# Reading a nanobody interface, swap by swap

The starting design was a nanobody modelled against a winged helix-turn-helix transcriptional regulator from Actinomycetes. Nothing was measured in a lab: both the structures and the effect of each swap were computed.

Target sequence: MALLALGEGRYRFNALRRRIDGVSERMLSQTLQTLERDGMLTREVLTAIPPRVEYSLTPLGARVAEQLRGLADLLEASVPELQTARDTHERDRG

Starting nanobody: QVKLEESGGGLVQAGRSLRLSCAASEHLSNSDFMGWFRQAPGKERESVAVIITRNGKTSYADSVKGRFTISRDNAKKTLYLQMNSLKPEDTAVYYCAAYLLPYDEWDSWGQGTQVTVSS

Computed backbone of the complex, before any changes:
Amino acid sequence: MALLALGEGRYRFNALRRRIDGVSERMLSQTLQTLERDGMLTREVLTAIPPRVEYSLTPLGARVAEQLRGLADLLEASVPELQTARDTHERDRG
Amino acid sequence: QVKLEESGGGLVQAGRSLRLSCAASEHLSNSDFMGWFRQAPGKERESVAVIITRNGKTSYADSVKGRFTISRDNAKKTLYLQMNSLKPEDTAVYYCAAYLLPYDEWDSWGQGTQVTVSS
Repeated sequence: MALLALGEGRYRFNALRRRIDGVSERMLSQTLQTLERDGMLTREVLTAIPPRVEYSLTPLGARVAEQLRGLADLLEASVPELQTARDTHERDRG
Repeated sequence: QVKLEESGGGLVQAGRSLRLSCAASEHLSNSDFMGWFRQAPGKERESVAVIITRNGKTSYADSVKGRFTISRDNAKKTLYLQMNSLKPEDTAVYYCAAYLLPYDEWDSWGQGTQVTVSS
């Protein structure tokens, strides 16, 4: 979920936490550290007085996020087809 | 929450130097930023200097650039402020502070150390 949100643009930590339903500060902090270590995102300090820090995707992270968006779009677009298959299955059983 | 204690303040003549220390109860890298603030009587507290703990990069208020240097010793869990070419307008209580990104605020503060610069 963090990769998909960052596909929309840059986020500060609390803005990103608010964008992702149900994520705790601890969970998000751990996720961002892992993604940064793995080369999927960067943490950029814009200013220090006052502190302003943003997270954004690397080129690798952007490619991964694009694929995840594509999968999400496919699943969303397939809802009518999945529903039809389910309705056909129910009719044949019964 | 990190505990912070400043020391090294005092009375000093204009043009002289003073070095402040801030002892921390934890490794400095447990915070995302550390910094020095000051508050003169009747004025709002202002940022003086900030260090990014991950990479050691520093930033300064315009009023102190070229005169003050923030630094650290991670092994001693200590943050420093070297104040050179002191001016009477540097007179203030100086505070050490720590910042955590999840809280998006300076959440830990020392009790302050007085610096008085006489002309």

Residues are numbered sequentially along each chain, not by an antibody scheme.

All three of the nanobody's binding loops, the CDRs, met the target. In CDR1, Phe33 lay against target Val45, Ala48, Pro51 and Val53, a hydrophobic patch formed by strands and the loop between them, while Asp32 made a salt bridge to target Arg43. In CDR2, Val50, Ile52 and Ser59 sat along the same stretch, and Arg54 paired with Glu36 on a target helix. Framework Ser47 touched target Ile49. In CDR3, Tyr99 and Trp106 rested on target Pro51, Leu101 on target Arg43 and Val53, and Pro102 on target Phe13.

## Ser59Met

Swapping CDR2's Ser59 for methionine was expected to reduce affinity relative to the starting design. The serine had rested against Ile49 in the target's loop. Methionine might seem a natural partner for isoleucine, but the variant could not be placed reliably on the target, so its contacts offered no explanation.

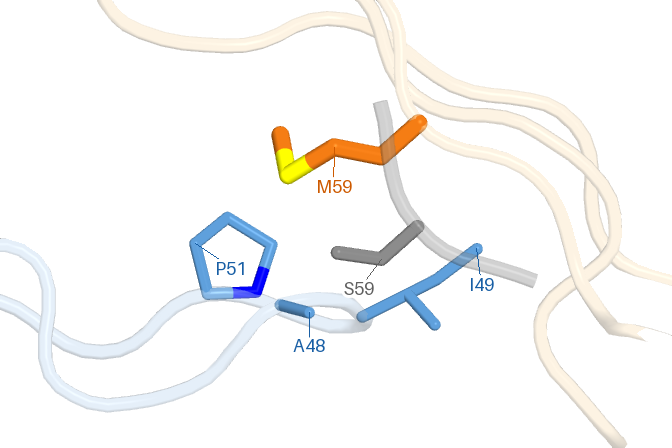
Ser59Met is shown near target Ala48, Ile49 and Pro51, with the old side chain gray, the new one orange and target residues blue. Each close-up shows one of several predicted models, with close polar atoms joined by dashes; the discussion ignores those that don't recur across predictions.

## Arg54Leu

With Arg54Leu in CDR2, predicted affinity was far lower. The arginine had formed a salt bridge with target Glu36 and lain against target Arg43, despite their like charges. No dependable complex emerged with leucine, which is shorter and uncharged. The pairing with Glu36 was probably worth more than any relief from repulsion.

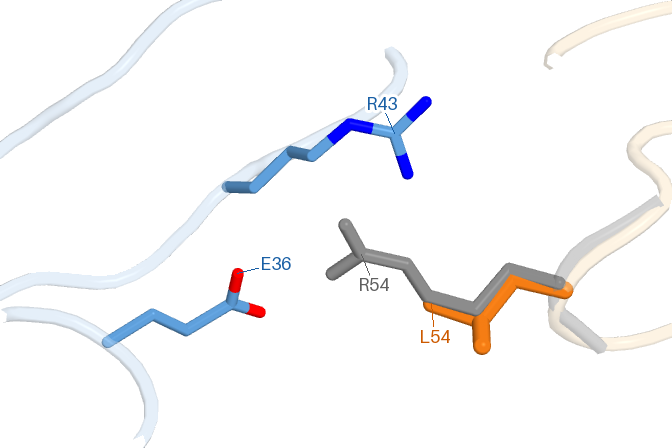
Arg54Leu is overlaid on the earlier design's pose, beside target Glu36 and Arg43.

## Tyr99Gly

The CDR3 swap Tyr99Gly was predicted to be severely damaging. Tyrosine had leaned on target Pro51, and aromatic rings generally suit the face of a proline. The variant's position on the target was uncertain, but glycine would remove that surface and might also loosen the binder's loop.

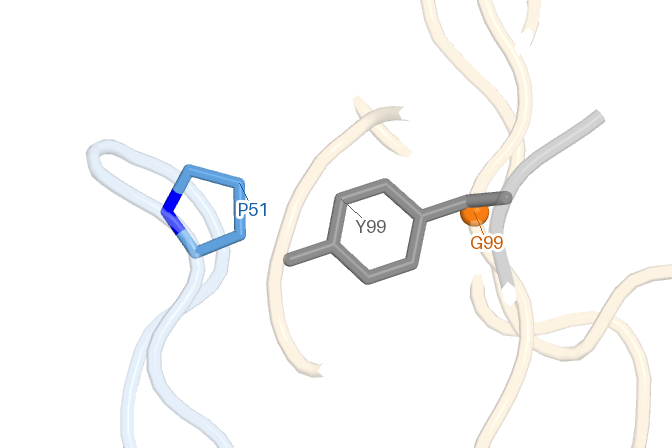
Tyr99Gly appears next to target Pro51.

## Leu101Gly

Leu101Gly, further along CDR3, sent computed binding down. Leucine had covered target Arg43 and Val53, both on strands, and without it the nanobody found no clear placement. A likely reason is that glycine has no side chain to fill the space over those strands.

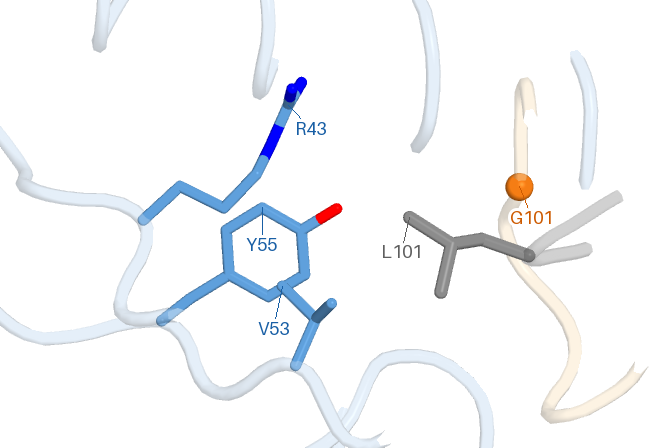
Leu101Gly is drawn with target Arg43, Val53 and Tyr55.

## Trp106Thr

Replacing CDR3's Trp106 with threonine was computed to be strongly unfavorable, and the starting design remained the running best. Like binder Tyr99, the tryptophan had pressed against target Pro51. The new complex was too uncertain to read, though a small polar side chain presumably could not stand in for the broad ring.

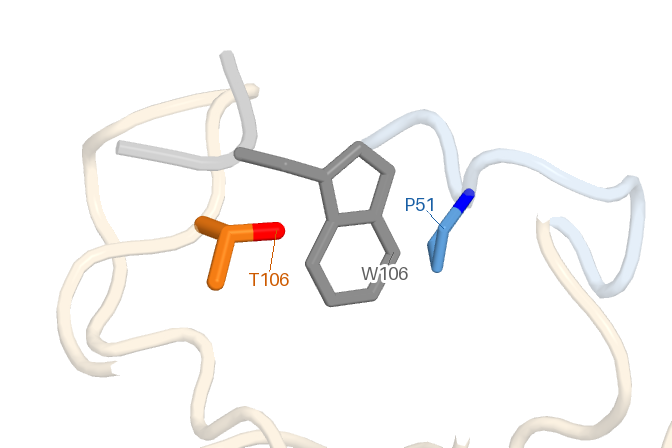
Trp106Thr is seen alongside target Pro51.

## Ile52Glu

Ile52Glu, in CDR2, was expected to enhance affinity, and this variant became the running best. Isoleucine had touched target Val45, whereas glutamate formed a salt bridge with target Arg43. Elsewhere, binder Pro102 gained a backbone hydrogen bond to target Asn14, binder Asp32 lost its own bridge to Arg43, and binder Phe33 left target Ala48. An acid near the target's arginine plausibly helped, although the wider rearrangement may have contributed.

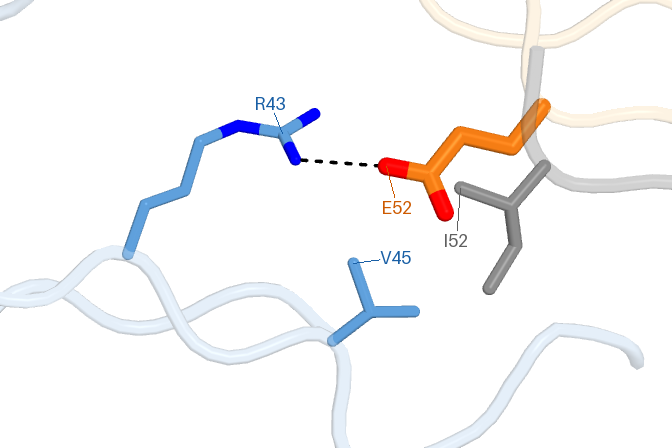
Ile52Glu is shown with target Arg43 and Val45.

## Glu52Gly

When the new Glu52 was swapped for glycine, computed binding fell steeply from the running best. The side chain that had bridged to target Arg43 was gone, and no trustworthy arrangement of the complex was found. Lost charge, lost bulk and a more flexible CDR2 could each have played a part.

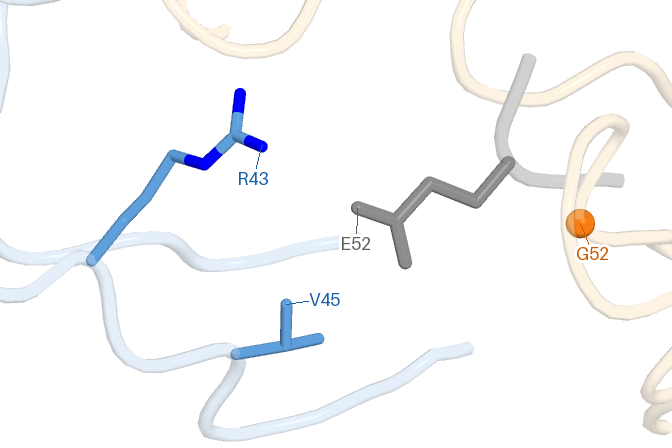
Glu52Gly is pictured beside target Arg43 and Val45.

## Phe33Trp

Phe33Trp in CDR1 was expected to reduce affinity greatly. Phenylalanine had nestled among target Val45, Pro51 and Val53, while the tryptophan variant had no settled position. Because both residues are aromatic, the result suggests a site that was particular about size and shape.

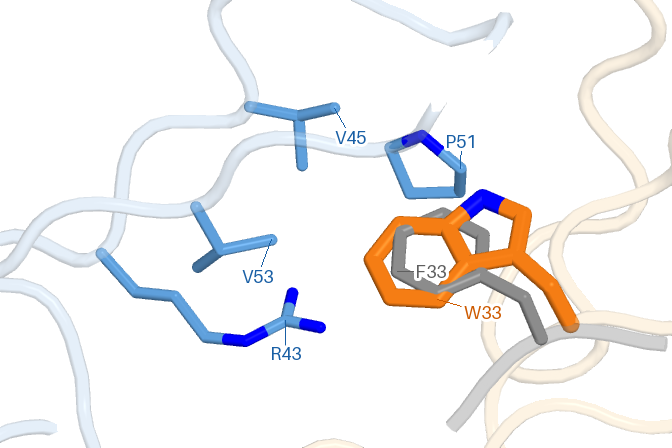
Phe33Trp is drawn among target Arg43, Val45, Pro51 and Val53.

## Arg54Asp and Trp106Leu

Together, Arg54Asp in CDR2 and Trp106Leu in CDR3 gave a much lower predicted affinity. One swap reversed the charge that had paired with target Glu36, and the other took an aromatic ring away from target Pro51. The new contacts could not be established, and this variant alone could not divide the cost between the swaps.

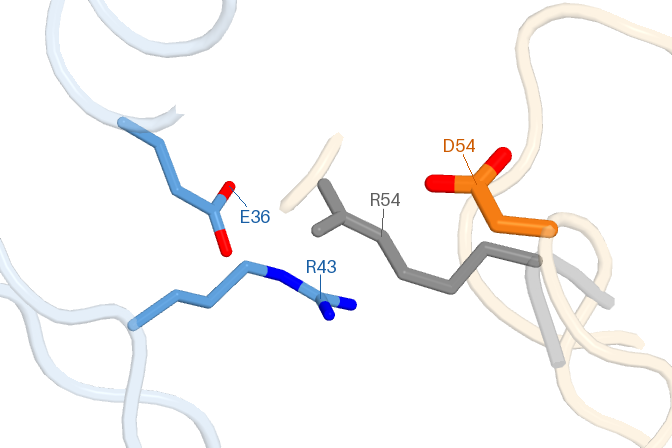
Arg54Asp, one swap of the pair, is shown near target Glu36 and Arg43.

## Val50Leu

Val50Leu, at the start of CDR2, was predicted to be highly damaging. Valine had fitted against Ala48 and Ile49 in the target's loop. Leucine is also hydrophobic, but it is longer and branches further from the backbone. It may have crowded the loop, though there was no reliable complex in which to check.

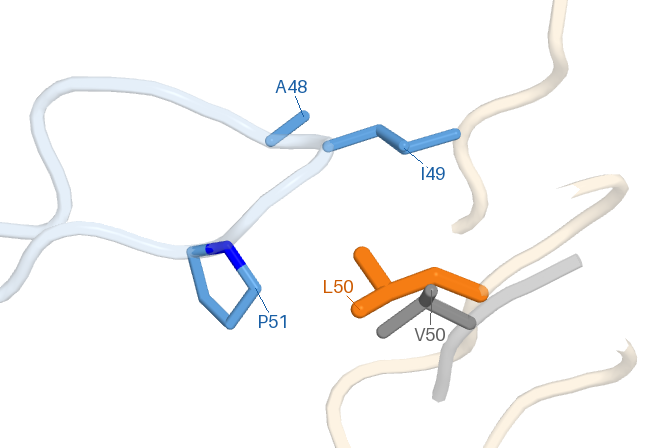
Val50Leu appears with target Ala48, Ile49 and Pro51.

## Tyr99Leu and Pro102Phe

The CDR3 pair Tyr99Leu and Pro102Phe drove computed binding sharply down. Tyrosine had covered target Pro51, and the binder's proline had touched target Phe13 and Glu25, with a backbone hydrogen bond to Asn14. How the variant would sit was unresolved. Losing the ring at 99, adding bulk at 102, or both could have been responsible.

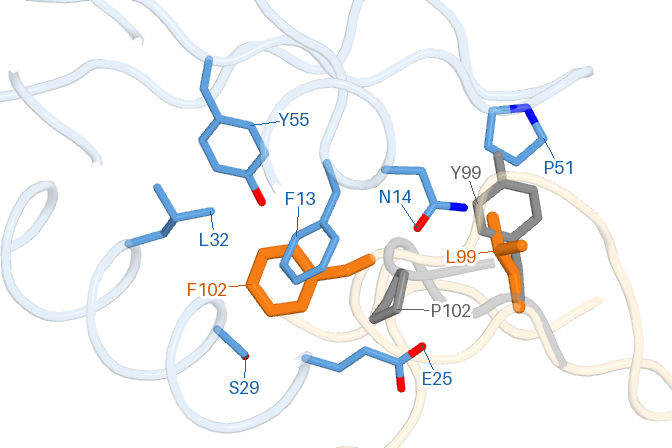
Tyr99Leu and Pro102Phe are overlaid on the earlier design's pose, near target Phe13, Asn14, Glu25 and Pro51.

## Asp104Met

Asp104Met in CDR3 was computed to be very unfavorable. In the running best, the aspartate formed a salt bridge with Arg12 on a target loop. The methionine variant yielded no credible complex, which would fit a need for negative charge opposite that arginine.

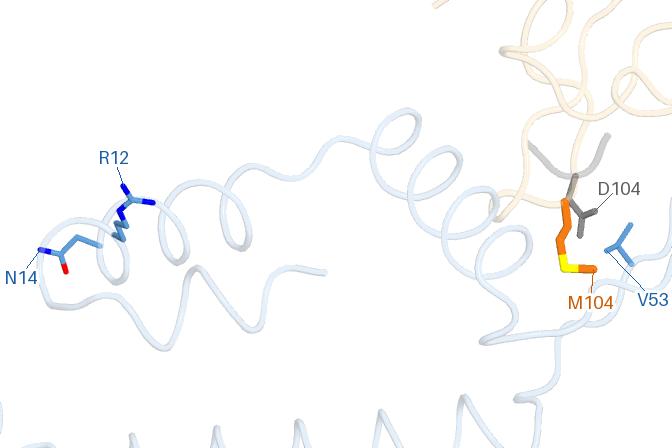
Asp104Met is seen with target Arg12, Asn14 and Val53.

## Arg54Asp

On its own, Arg54Asp lowered predicted affinity. The arginine's bridge to target Glu36 gave way to an aspartate bridge to target Arg43, while binder Glu52 lost its link to Arg43 and settled against target Val45. In effect, Arg43 only changed partners and Glu36 lost its own, which probably explains the decline. The drop was smaller than when Trp106Leu came along too, implying that removing the tryptophan had carried a separate cost.

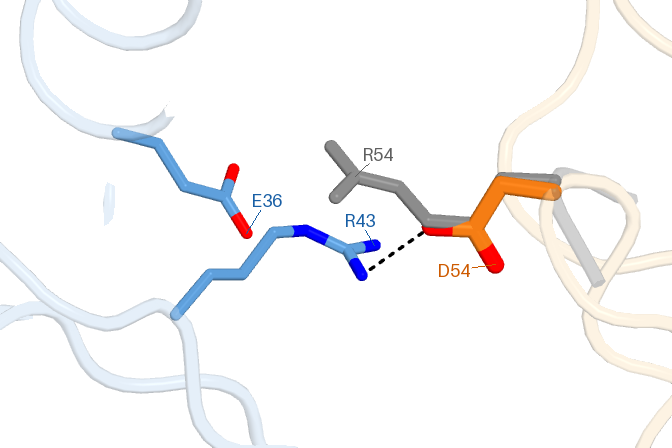
Arg54Asp is drawn beside target Glu36 and Arg43.

## Ser59Tyr and Tyr103Glu

Combining Ser59Tyr in CDR2 with Tyr103Glu in CDR3 was predicted to be tolerated, with little change either way, and neither swap was carried forward. Binder position 59 shifted its contact from target Ile49 to Ala48. Tyr103 had only grazed target Asn14 and Glu25, and its replacement put a negative charge near that of Glu25. The swaps may each have been neutral, or their effects may have cancelled.

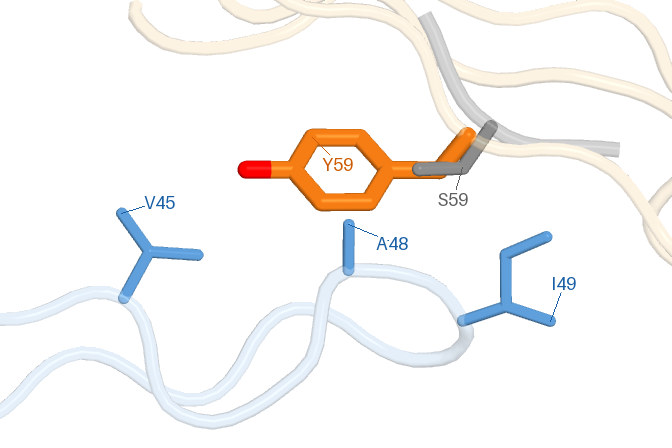
Ser59Tyr is shown with target Val45, Ala48 and Ile49.

## Pro102Asn

With Pro102Asn in CDR3, computed binding went up, and the swap joined Ile52Glu in the running best. Asparagine kept proline's contacts with Phe13 and Glu25 on the target's helices, though not the backbone hydrogen bond to Asn14. Meanwhile, binder Tyr99 gained a hydrogen bond to the backbone of target Pro51. Releasing proline's constraint may have let CDR3 settle better, and an amide may suit this partly polar surface.

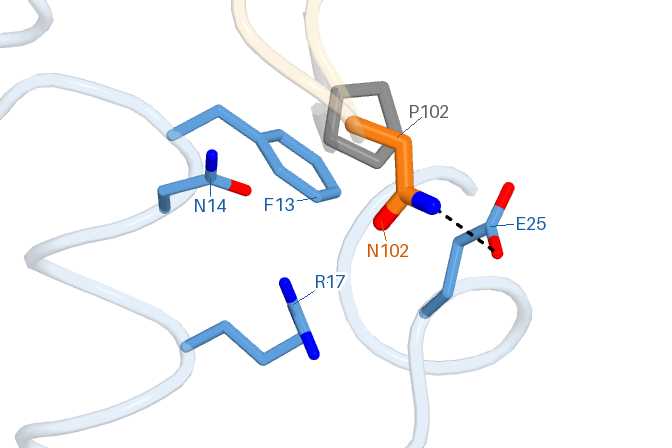
Pro102Asn is pictured among target Phe13, Asn14, Arg17 and Glu25.

## Leu101Val and Asp104Glu

Leu101Val and Asp104Glu, both in CDR3, were together predicted to be advantageous, and both entered the running best. Leucine had touched target Phe13 and Val53, whereas valine met Val53 and Tyr55. Glutamate kept the salt bridge to target Arg12 and also lay against target Phe13 and Asn14, hydrogen bonding to their backbones and to the Asn14 side chain.

Elsewhere, binder Asp32 took back the bridge to target Arg43 from binder Glu52, which now rested on target Val45. Binder Phe33 regained target Ala48, and binder Tyr99 lost its new hydrogen bond. Glutamate's longer reach is an appealing explanation for the gain, but neither swap was tried alone.

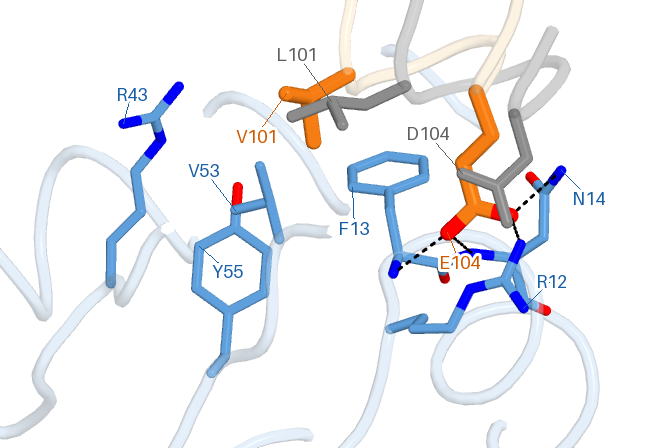
Leu101Val and Asp104Glu appear with target Arg12, Phe13, Asn14, Arg43, Val53 and Tyr55.

## Glu52Phe and Val101Ile

Glu52Phe in CDR2 plus Val101Ile in CDR3 was expected to reduce affinity substantially. Phenylalanine touched target Val45, as glutamate had, and isoleucine kept target Val53 while trading Tyr55 for Arg43. Binder Arg54, Tyr103 and Glu104 lost their close packing with target Arg43, Glu25 and Phe13, respectively. Added bulk may have nudged the interface out of alignment, or the missing charge may have mattered, but the two swaps could not be separated.

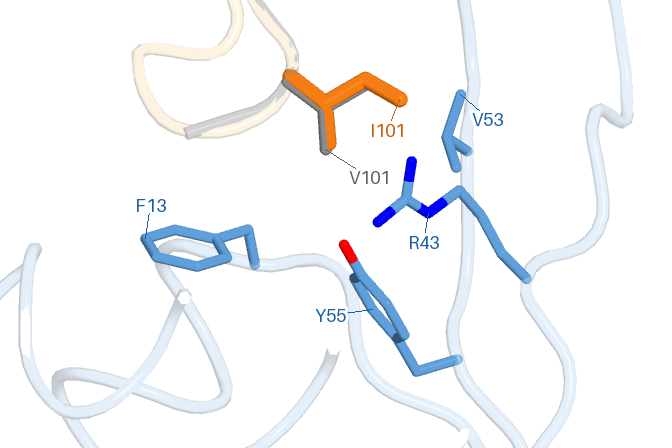
Val101Ile is drawn near target Phe13, Arg43, Val53 and Tyr55.

## Phe33Met and Glu104Asn

For Phe33Met in CDR1 with Glu104Asn in CDR3, predicted affinity was far below the running best. A flexible chain replaced the ring on the target's hydrophobic patch, and a shorter, neutral amide replaced the acid that had engaged target Arg12, Phe13 and Asn14. Either loss could have mattered, and the modelled complex was too doubtful to tell which.

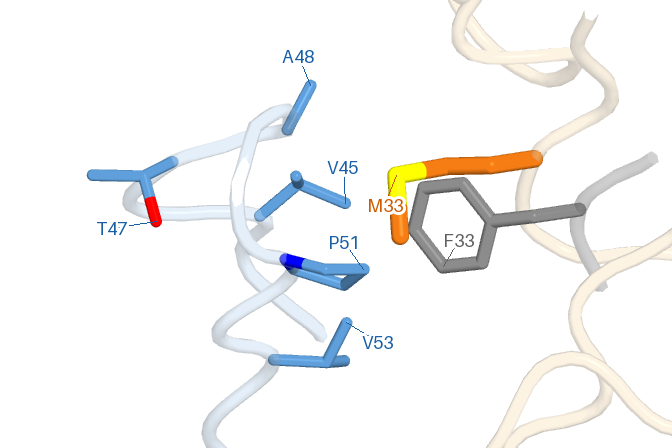
Phe33Met is shown beside target Val45, Thr47, Ala48, Pro51 and Val53.

## The design with Ile52Glu, Leu101Val, Pro102Asn and Asp104Glu

The best design overall carried these four swaps, and its predicted affinity was far higher than that of the start.

Final nanobody: QVKLEESGGGLVQAGRSLRLSCAASEHLSNSDFMGWFRQAPGKERESVAVIETRNGKTSYADSVKGRFTISRDNAKKTLYLQMNSLKPEDTAVYYCAAYLVNYEEWDSWGQGTQVTVSS

Its interface was modelled with confidence. Much of the original hydrophobic contact remained, while CDR3 made polar links to the target's helices, including hydrogen bonds from binder Asn102 to target Glu25 and Ser29.

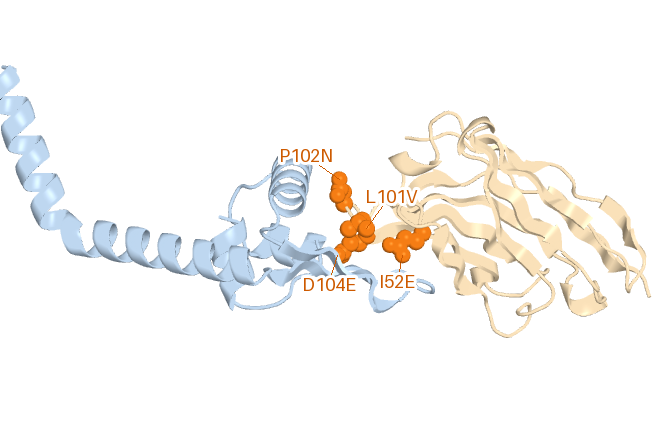
The whole final complex is shown with the target pale blue, the binder pale orange and the side chains that differ from the start as orange spheres.

## What this target wants from a binder

The predictions favor a closely fitted hydrophobic surface against the target's stretch from Val45 to Val53. On the binder, that means phenylalanine at 33, valine at 50, and the aromatic Tyr99 and Trp106 against target Pro51. Position 101 appears to need a modest aliphatic side chain, with valine in the best design.

Around that core, they favor complementary charges: binder Arg54 for target Glu36, binder acids at 32 and 52 near target Arg43, and an acid at binder position 104 for target Arg12. Glutamate at 104 can also reach the neighboring target backbone. At binder position 102, asparagine is preferred to proline opposite the target's helices.

The predictions argue against enlarging binder residues 33 or 50, even conservatively, and against glycine at 52, 99 or 101. They also disfavor methionine at 59, removing the ring at 106, neutralizing or reversing the charge at 54, and giving up the acid at 104.